# Nanobody variants against a putative pre-16S rRNA nuclease

The target is a putative pre-16S rRNA nuclease from a Thermoleophilia bacterium.

Target sequence: MADDPAWSEGRVLALDFGAKRTGVAVSDPTGVVVRPLEIVPKANTSDGLRTISDLIIEHDVTHIVVGLPTGLGGDETKQTAQARSFAARLRQSVTIPVSLHDERFTSKLADYTRAVTGSVASRDSLAACHVLESWMEAQRT

Starting nanobody, numbered sequentially along the chain: DVQLVESGGGLVQPGGSLRLSCAASESDWIILRLAWYRQGPGEQRELVAVIWLSGRTKYADSVKGRFTISRDNAKNMVYLLMSNLRPEDTAVYYCNRGRNGPWGQGTQVTVSS

This is the structural model for those sequences.
Amino acid sequence: MADDPAWSEGRVLALDFGAKRTGVAVSDPTGVVVRPLEIVPKANTSDGLRTISDLIIEHDVTHIVVGLPTGLGGDETKQTAQARSFAARLRQSVTIPVSLHDERFTSKLADYTRAVTGSVASRDSLAACHVLESWMEAQRT
Amino acid sequence: DVQLVESGGGLVQPGGSLRLSCAASESDWIILRLAWYRQGPGEQRELVAVIWLSGRTKYADSVKGRFTISRDNAKNMVYLLMSNLRPEDTAVYYCNRGRNGPWGQGTQVTVSS
């Protein structure tokens, strides 16, 4: 098996953007585990962005990943455009890097994760865990 | 931060089977990615198997078809089922994220007649 470099980017905050409810997850500094956090309501508002800024400070976050919900086959949707607009506004509000990551099927993966872990976290924040997983693995390869 | 603790090692005859366990220490954390590594006498640690939160897995060529990584989320456990063991599988086995993380004590697997 080839080299398997450790995650070294610090704590990552993953956001599964939704206009009304944005799922949130945070990694440990080494990328071994993830914790789903409470959703951020209406994240693309002044109050929502402030909540995200507070999370960055609280969790010592060094990188944000925003999931891009695309349709089957990777097509751009209204939700995709809203997520891109949100990410652009977030980049203007924070001083740490914000990356976009195309991730499909996070809702089904969230349902799987709830069933197998028994987690009481929201479906949205379990989906954010999968955005984080997918993005971190893309960085390793 | 979360601690990962290995167990389940032992002495086994060639062709035998053994199941290793990796336990996470905290209930609020979900294992995002877990890898089993092993280190034989005088060798560098090598990656053996990986499991992701999604359930996706990956194996080293040397163990493919003989080892199975799995997870039991009700117990917050990750397992490595080792079948058809060979003397060259003798090593200390570790569960961890990568080379830079804190390493546990590992669990010794010895395959010997």
């Amino acid at each position: 098996m080839a080299d398997d470099p450790a995650w070294s980017e610090g704590r990552v905050l993953a956001l599964d953007f939704g206009a009304k409810r944005t799922g949130v997850a945070v990694s440990d500094p080494t990328g071994v585990v993830v914790r789903p956090l409470e959703i951020v309501p209406k994240a693309n508002t002044s109050d929502g962005l402030r909540t995200i800024s507070d999370l960055i400070i609280e969790h010592d976050v060094t990188h944000i990943v925003v999931g891009l919900p695309t349709g089957l086959g990777g097509d751009e949707t209204k939700q995709t455009a809203q997520a891109r607009s949100f990410a652009a506004r977030l980049r203007q509000s924070v001083t740490i890097p914000v990356s976009l990551h195309d991730e499909r099927f996070t809702s089904k993966l969230a349902d799987y994760t709830r069933a197998v872990t028994g987690s009481v976290a929201s479906r949205d924040s379990l989906a954010a865990c999968h955005v984080l997983e997918s993005w971190m693995e893309a960085q390793r390869t | 931060d979360v601690q990962l603790v290995e167990s389940g090692g032992g002495l086994v005859q060639p062709g035998g089977s053994l199941r290793l366990s990796c336990a996470a220490s905290e209930s609020d954390w979900i294992i995002l990615r877990l890898a089993w590594y092993r280190q034989g006498p005088g060798e560098q640690r090598e990656l053996v198997a990986v499991i992701w939160l999604s359930g996706r897995t990956k194996y080293a060529d040397s163990v493919k078809g003989r080892f199975t990584i799995s997870r039991d989320n009700a117990k917050n456990m990750v397992y490595l089922l080792m079948s058809n063991l060979r003397p060259e599988d003798t090593a200390v086995y570790y569960c961890n994220r990568g080379r830079n993380g804190p390493w546990g004590q590992g669990t010794q697997v010895t395959v010997s007649s």

None of these binders has been made or assayed, and all structures and effects on binding are predictions.

## Arg56 to Ser

Binder Arg56, in CDR2, only grazes target Glu137. Changing it to serine is predicted to diminish binding, so the starting design remains the current lead. The mutant has no reliable pose. Losing a positive charge near an acidic residue may matter, but so faint a contact explains little.

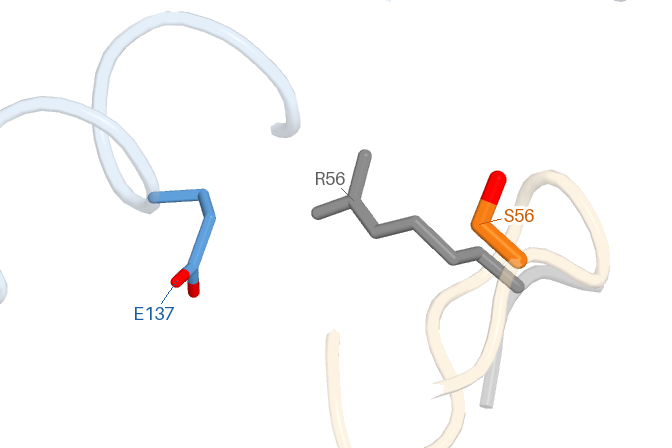
Arg56 to Ser beside target Glu137, with the old side chain gray, the new one orange and target residues blue. Each close-up shows one of several predicted models, with close polar atoms joined by dashes; the text follows the consensus of the predictions, so the two can differ.

## Tyr59 to Gln

Tyr59, also in CDR2, brushes target Met1. With glutamine here, predicted affinity is about the same, and the change is not kept. Gln59 makes no lasting target contact, suggesting that the ring contributes little.

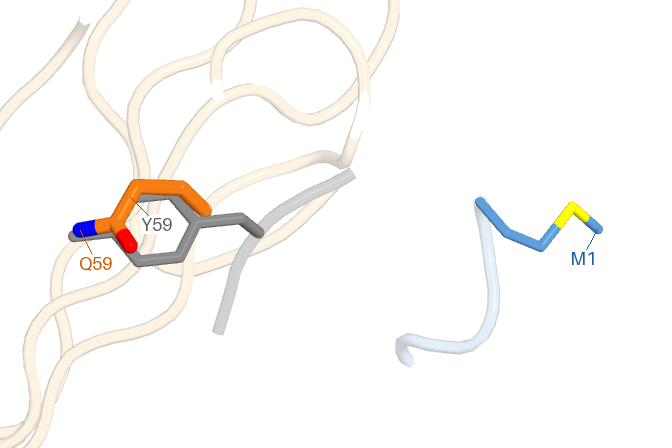
Tyr59 to Gln near target Met1.

## Arg33 to Ser and Trp52 to Tyr

CDR1 Arg33 forms salt bridges with target Asp4 and Glu137, hydrogen-bonds backbone to backbone with Val32, and lies near the like-charged Arg140. CDR2 Trp52 rests against target Glu133 and Glu137, hydrogen-bonding to the latter. The double mutant scores far below the current lead and is dropped. Its placement is uncertain. Lost charge pairing or the smaller ring could be responsible, and this mutant cannot separate them.

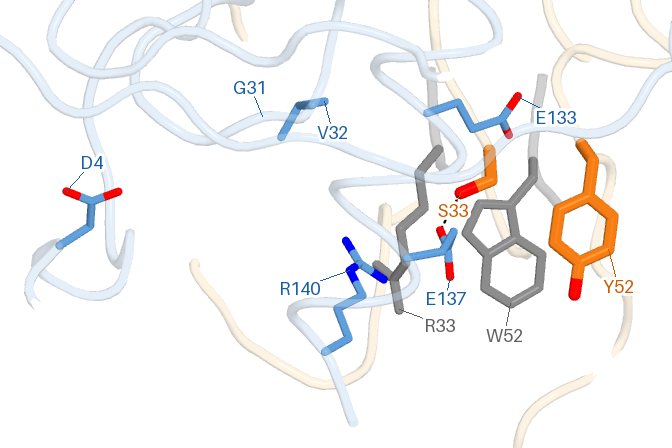
Arg33 to Ser and Trp52 to Tyr, with target Asp4, Val32, Glu133, Glu137 and Arg140.

## Leu53 to Pro

CDR2 Leu53 lies against target Cys129 and His130, and its backbone hydrogen-bonds to Glu133. Proline is predicted to destabilize the complex severely, so leucine stays. No dependable pose emerges. Proline restricts the backbone, lacks an amide hydrogen and has little reach, which probably makes it a poor fit against this target helix.

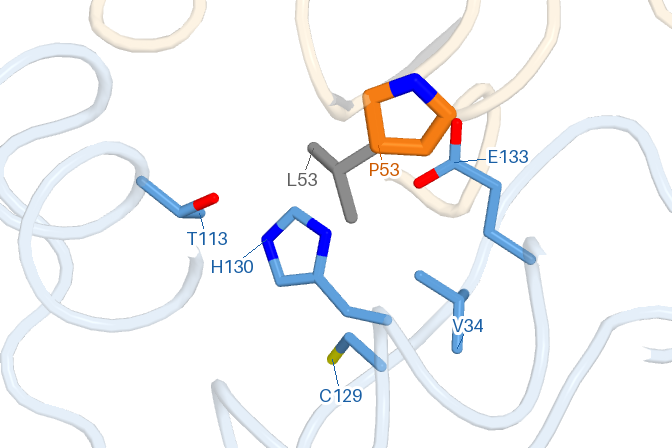
Leu53 to Pro, overlaid on the earlier design's pose, with target Cys129, His130 and Glu133.

## Lys58 to Asn

Lys58 in CDR2 leans on target Met1. Asparagine is predicted to boost binding, and this mutant becomes the current lead.

Asn58 touches the same methionine, so its own contacts do not explain the gain. Nearby, binder Arg56 now forms a salt bridge with target Glu137, while Trp52 gains contact with Arg140 and loses its hydrogen bond to Glu137. Binder Val2 and Asn73 lose contact with target Val33 and Thr117, respectively. The benefit may come from CDR2 settling differently.

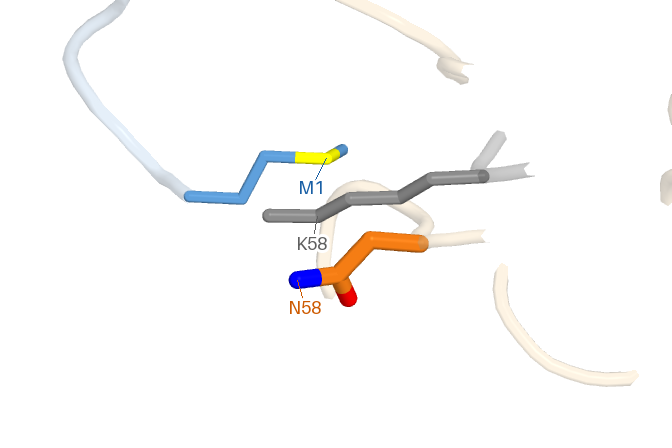
Lys58 to Asn beside target Met1.

## Trp52 to Tyr and Arg56 to Tyr

In the current lead, Trp52 covers target Glu133, Met136, Glu137 and Arg140, and Arg56 pairs with Glu137. With tyrosine at both positions, predicted binding is much weaker, and neither change is kept. The mutant cannot be placed with confidence. It gives up a broad ring and a salt bridge together, and either loss could contribute.

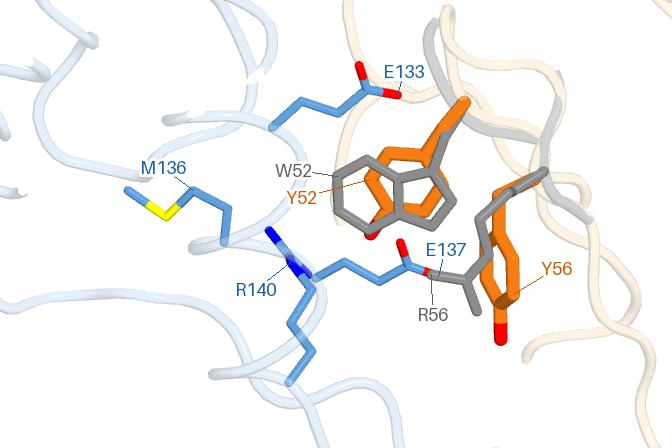
Trp52 to Tyr and Arg56 to Tyr, overlaid on the earlier design's pose, with target Glu133, Met136, Glu137 and Arg140.

## Asn100 to Gly

CDR3 Asn100 makes only glancing contact with target Ala6. Predicted affinity decreases with glycine, so asparagine is retained. Gly100 has no persistent target contact, although binder Asp28 now touches target Arg35 and binder Arg33 rests on Asp4. These contacts do not account for the decline, which might reflect a more flexible CDR3.

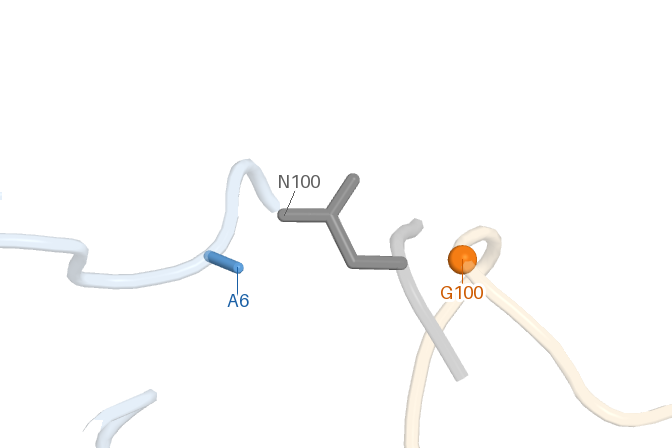
Asn100 to Gly near target Ala6.

## Leu53 to Arg

Leu53 now rests on target His130, still with its backbone hydrogen bond to Glu133. The arginine mutant scores above the current lead and replaces it.

Arg53 forms a salt bridge with target Glu133, hydrogen-bonds to the backbone of Asp111, and lies against both of these and Tyr112. The pose shifts: binder Ile30 reaches target Tyr112 and Val116, and binder Arg33 makes its backbone bond to Val32 while moving away from Arg140. Binder Trp52 loses contact with Glu137, and Ser54 loses its backbone bond to Glu133. A long, positive side chain probably suits this site because it can span acidic residues on separate helices.

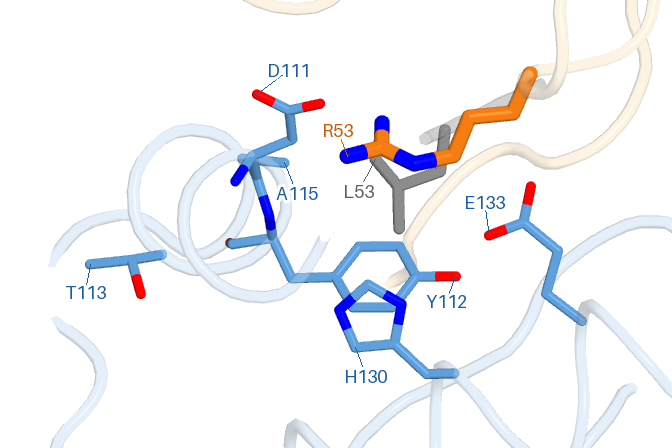
Leu53 to Arg, with target Asp111, Tyr112, His130 and Glu133.

## Ile31 to Leu

CDR1 Ile31 sits against target Val33. Its isomer leucine is predicted to diminish binding sharply and is discarded. The mutant has no trustworthy pose. Since both residues are hydrophobic, shape is the likely issue: isoleucine branches next to the backbone and may help hold CDR1 extended for pairing with the target.

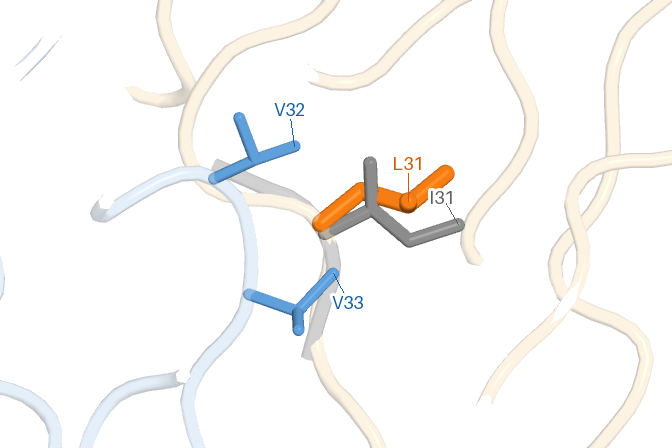
Ile31 to Leu beside target Val32 and Val33.

## Arg56 to Ser and Arg99 to Ser

Arg56 now forms salt bridges with target Asp4 and Glu137, but also sits close to Arg140. CDR3 Arg99 pairs with target Asp3. Predicted affinity increases when both become serine, and both changes carry forward into the current lead.

Ser56 just brushes target Arg140, and Ser99 has no stable contact. Binder Arg97 gains packing against target Val32 and Val33, while Arg53 loses its bond to the Asp111 backbone. Relief of repulsion from Arg140 may help offset the lost salt bridges. However, Ser56 alone scored below the starting design, so the gain could depend on Ser99, on the shifted pose, or on both.

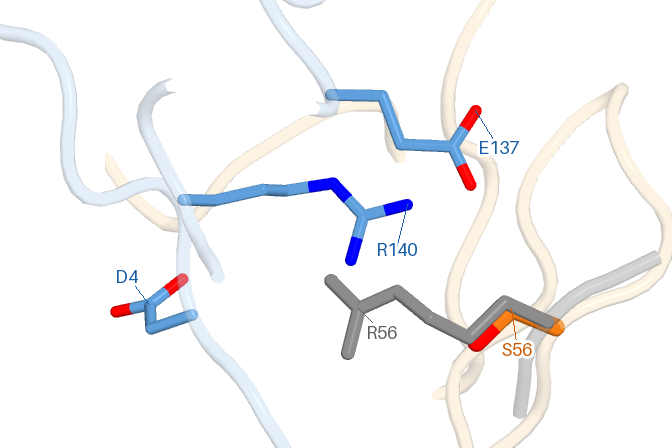
Arg56 to Ser, with target Asp4, Glu137 and Arg140.

## Trp52 to Tyr

Trp52 at this stage lies against target Arg140. Tyrosine on its own is predicted to destabilize the complex greatly, so tryptophan stays.

Tyr52 still touches Arg140, but binder Trp29 loses target Ser27 and binder Arg33 loses its backbone bond to Val32. New contacts from binder Ile31 to Val33 and Leu32 to Met136 evidently do not compensate. The larger indole may be needed to seat the nanobody, and its loss could also account for the earlier double mutants containing Tyr52.

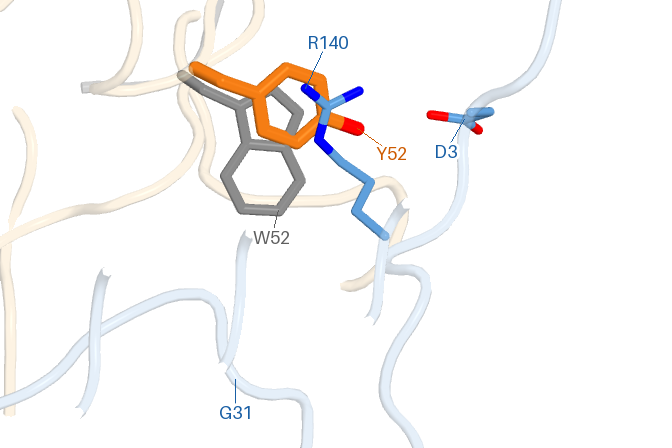
Trp52 to Tyr, with target Asp3, Gly31 and Arg140.

## Asn58 to Pro and Arg97 to Tyr

Asn58 is in marginal contact with target Met1, and CDR3 Arg97 lies across target Val32 and Val33. The mutant scores about level with the current lead and is not adopted. Pro58 rests on Met1, Tyr97 covers the same valines, and binder Arg53 regains its bond to the Asp111 backbone. Position 97 may supply packing surface more than charge, though the two changes could be offsetting each other.

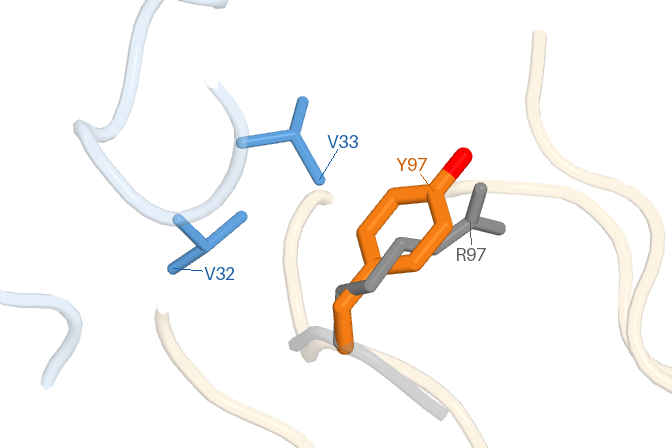
Arg97 to Tyr beside target Val32 and Val33.

## Arg33 to Lys and Trp52 to Tyr

Arg33 touches target Val32 and shares a backbone hydrogen bond with it, while Trp52 rests on target Arg140. Predicted binding is far weaker with lysine and tyrosine, and the current lead stands.

Lys33 forms a salt bridge with target Asp3 and still touches Val32, but without the backbone bond. Tyr52 adds a hydrogen bond to Arg140, and binder Trp29 again loses Ser27. Tyr52 alone produces a similar picture, so lysine's effect is unclear. The added polar contacts apparently cannot make up for the missing tryptophan.

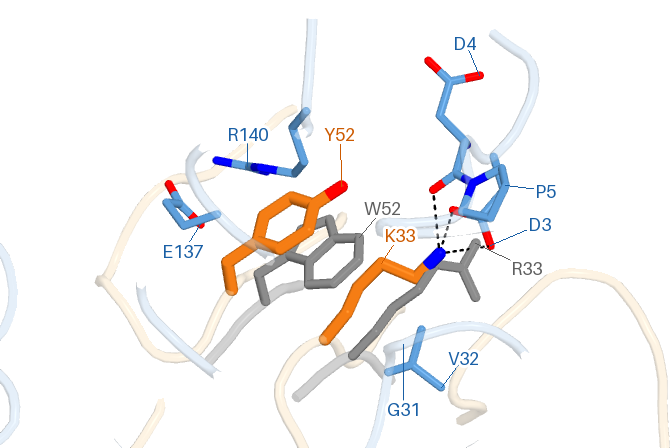
Arg33 to Lys and Trp52 to Tyr, with target Asp3, Val32, Glu137 and Arg140.

## Ser56 to Gln

Ser56 skims target Arg140. Glutamine leaves predicted affinity essentially unchanged, so serine remains. Gln56 reaches far enough to hydrogen-bond to Arg140, but such a bond may gain little over the bonds both side chains can make with water.

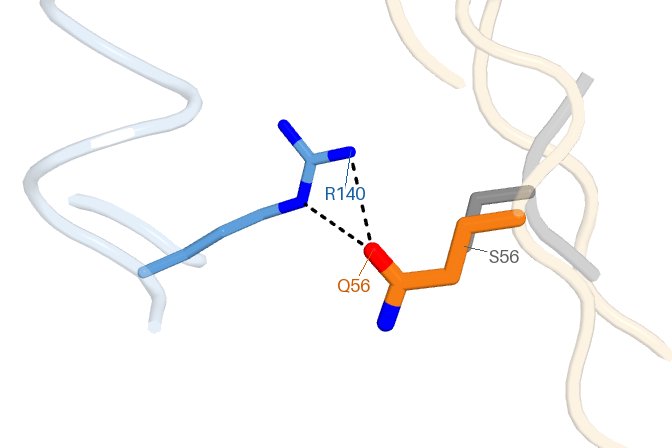
Ser56 to Gln beside target Arg140.

## Asp28 to Gly

The binder's Asp28, in CDR1, lies against target Arg35. Glycine is predicted to stabilize the complex, and this mutant takes over as the current lead.

Gly28 only lightly touches target Arg35, Pro36 and Thr117. Binder Ile31 gains packing against target Val33, which binder Arg97 no longer touches. Aspartate had no salt bridge with Arg35 to lose, and glycine's small size and backbone freedom may let CDR1 settle more comfortably.

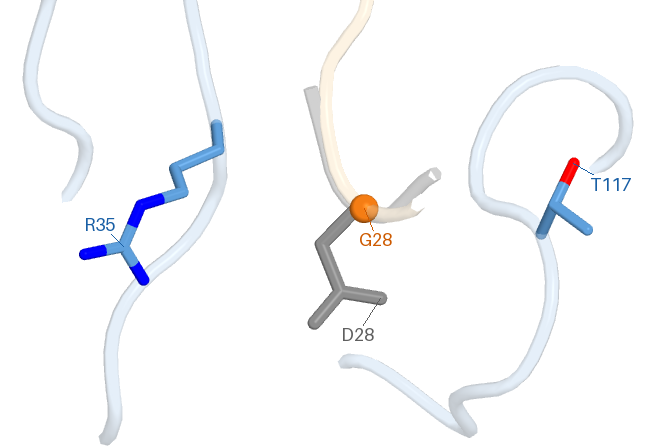
Binder Asp28 to Gly, with target Arg35 and Thr117.

## The resulting nanobody

The best design carries Asp28 to Gly, Leu53 to Arg, Arg56 to Ser, Lys58 to Asn and Arg99 to Ser. Its predicted binding is far stronger than that of the starting design, and its interface is modelled with confidence.

Final sequence: DVQLVESGGGLVQPGGSLRLSCAASESGWIILRLAWYRQGPGEQRELVAVIWRSGSTNYADSVKGRFTISRDNAKNMVYLLMSNLRPEDTAVYYCNRGSNGPWGQGTQVTVSS

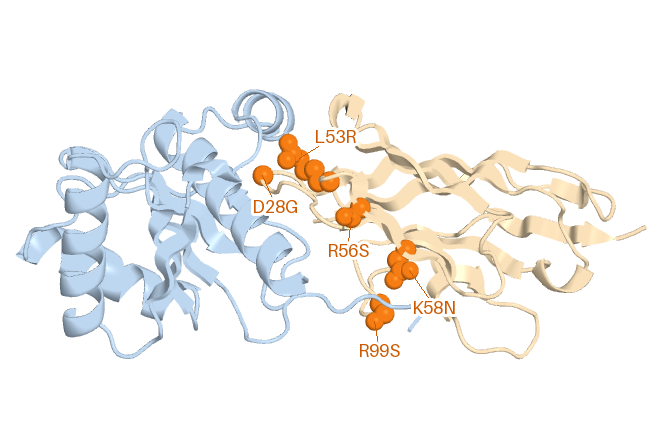
The whole final complex, with the target pale blue, the binder pale orange and side chains that differ from the start as orange spheres.

## What the predictions favor against this target

The predictions favor a hydrophobic CDR1 running along target Val32 to Arg35. Binder Ile30 pairs its backbone with target Val34, and Leu32 and Arg33 pair theirs with Val32. Binder Trp29 covers target Ser27, Asp28 and Val33 to Arg35, Ile30 reaches Tyr112, Val116 and Cys129, and Ile31 rests on Val33. Glycine is preferred to aspartate at binder position 28.

Against the target's helices, the models favor tryptophan at binder position 52, touching Arg140 and the loop residue Ala6, and a long, positive arginine at 53, lying on Tyr112 and pairing with Glu133. Binder Ser54 hydrogen-bonds to target Glu137, and Arg33 pairs with Asp3. In the later pose, a neutral polar residue suits position 56, while asparagine is preferred to lysine at 58.

The changes to avoid are Tyr52, Pro53, Leu31 and, less severely, Gly100. Extra polar contacts are no guarantee of stronger predicted binding, and even conservative changes at positions 31 and 52 are predicted to be costly.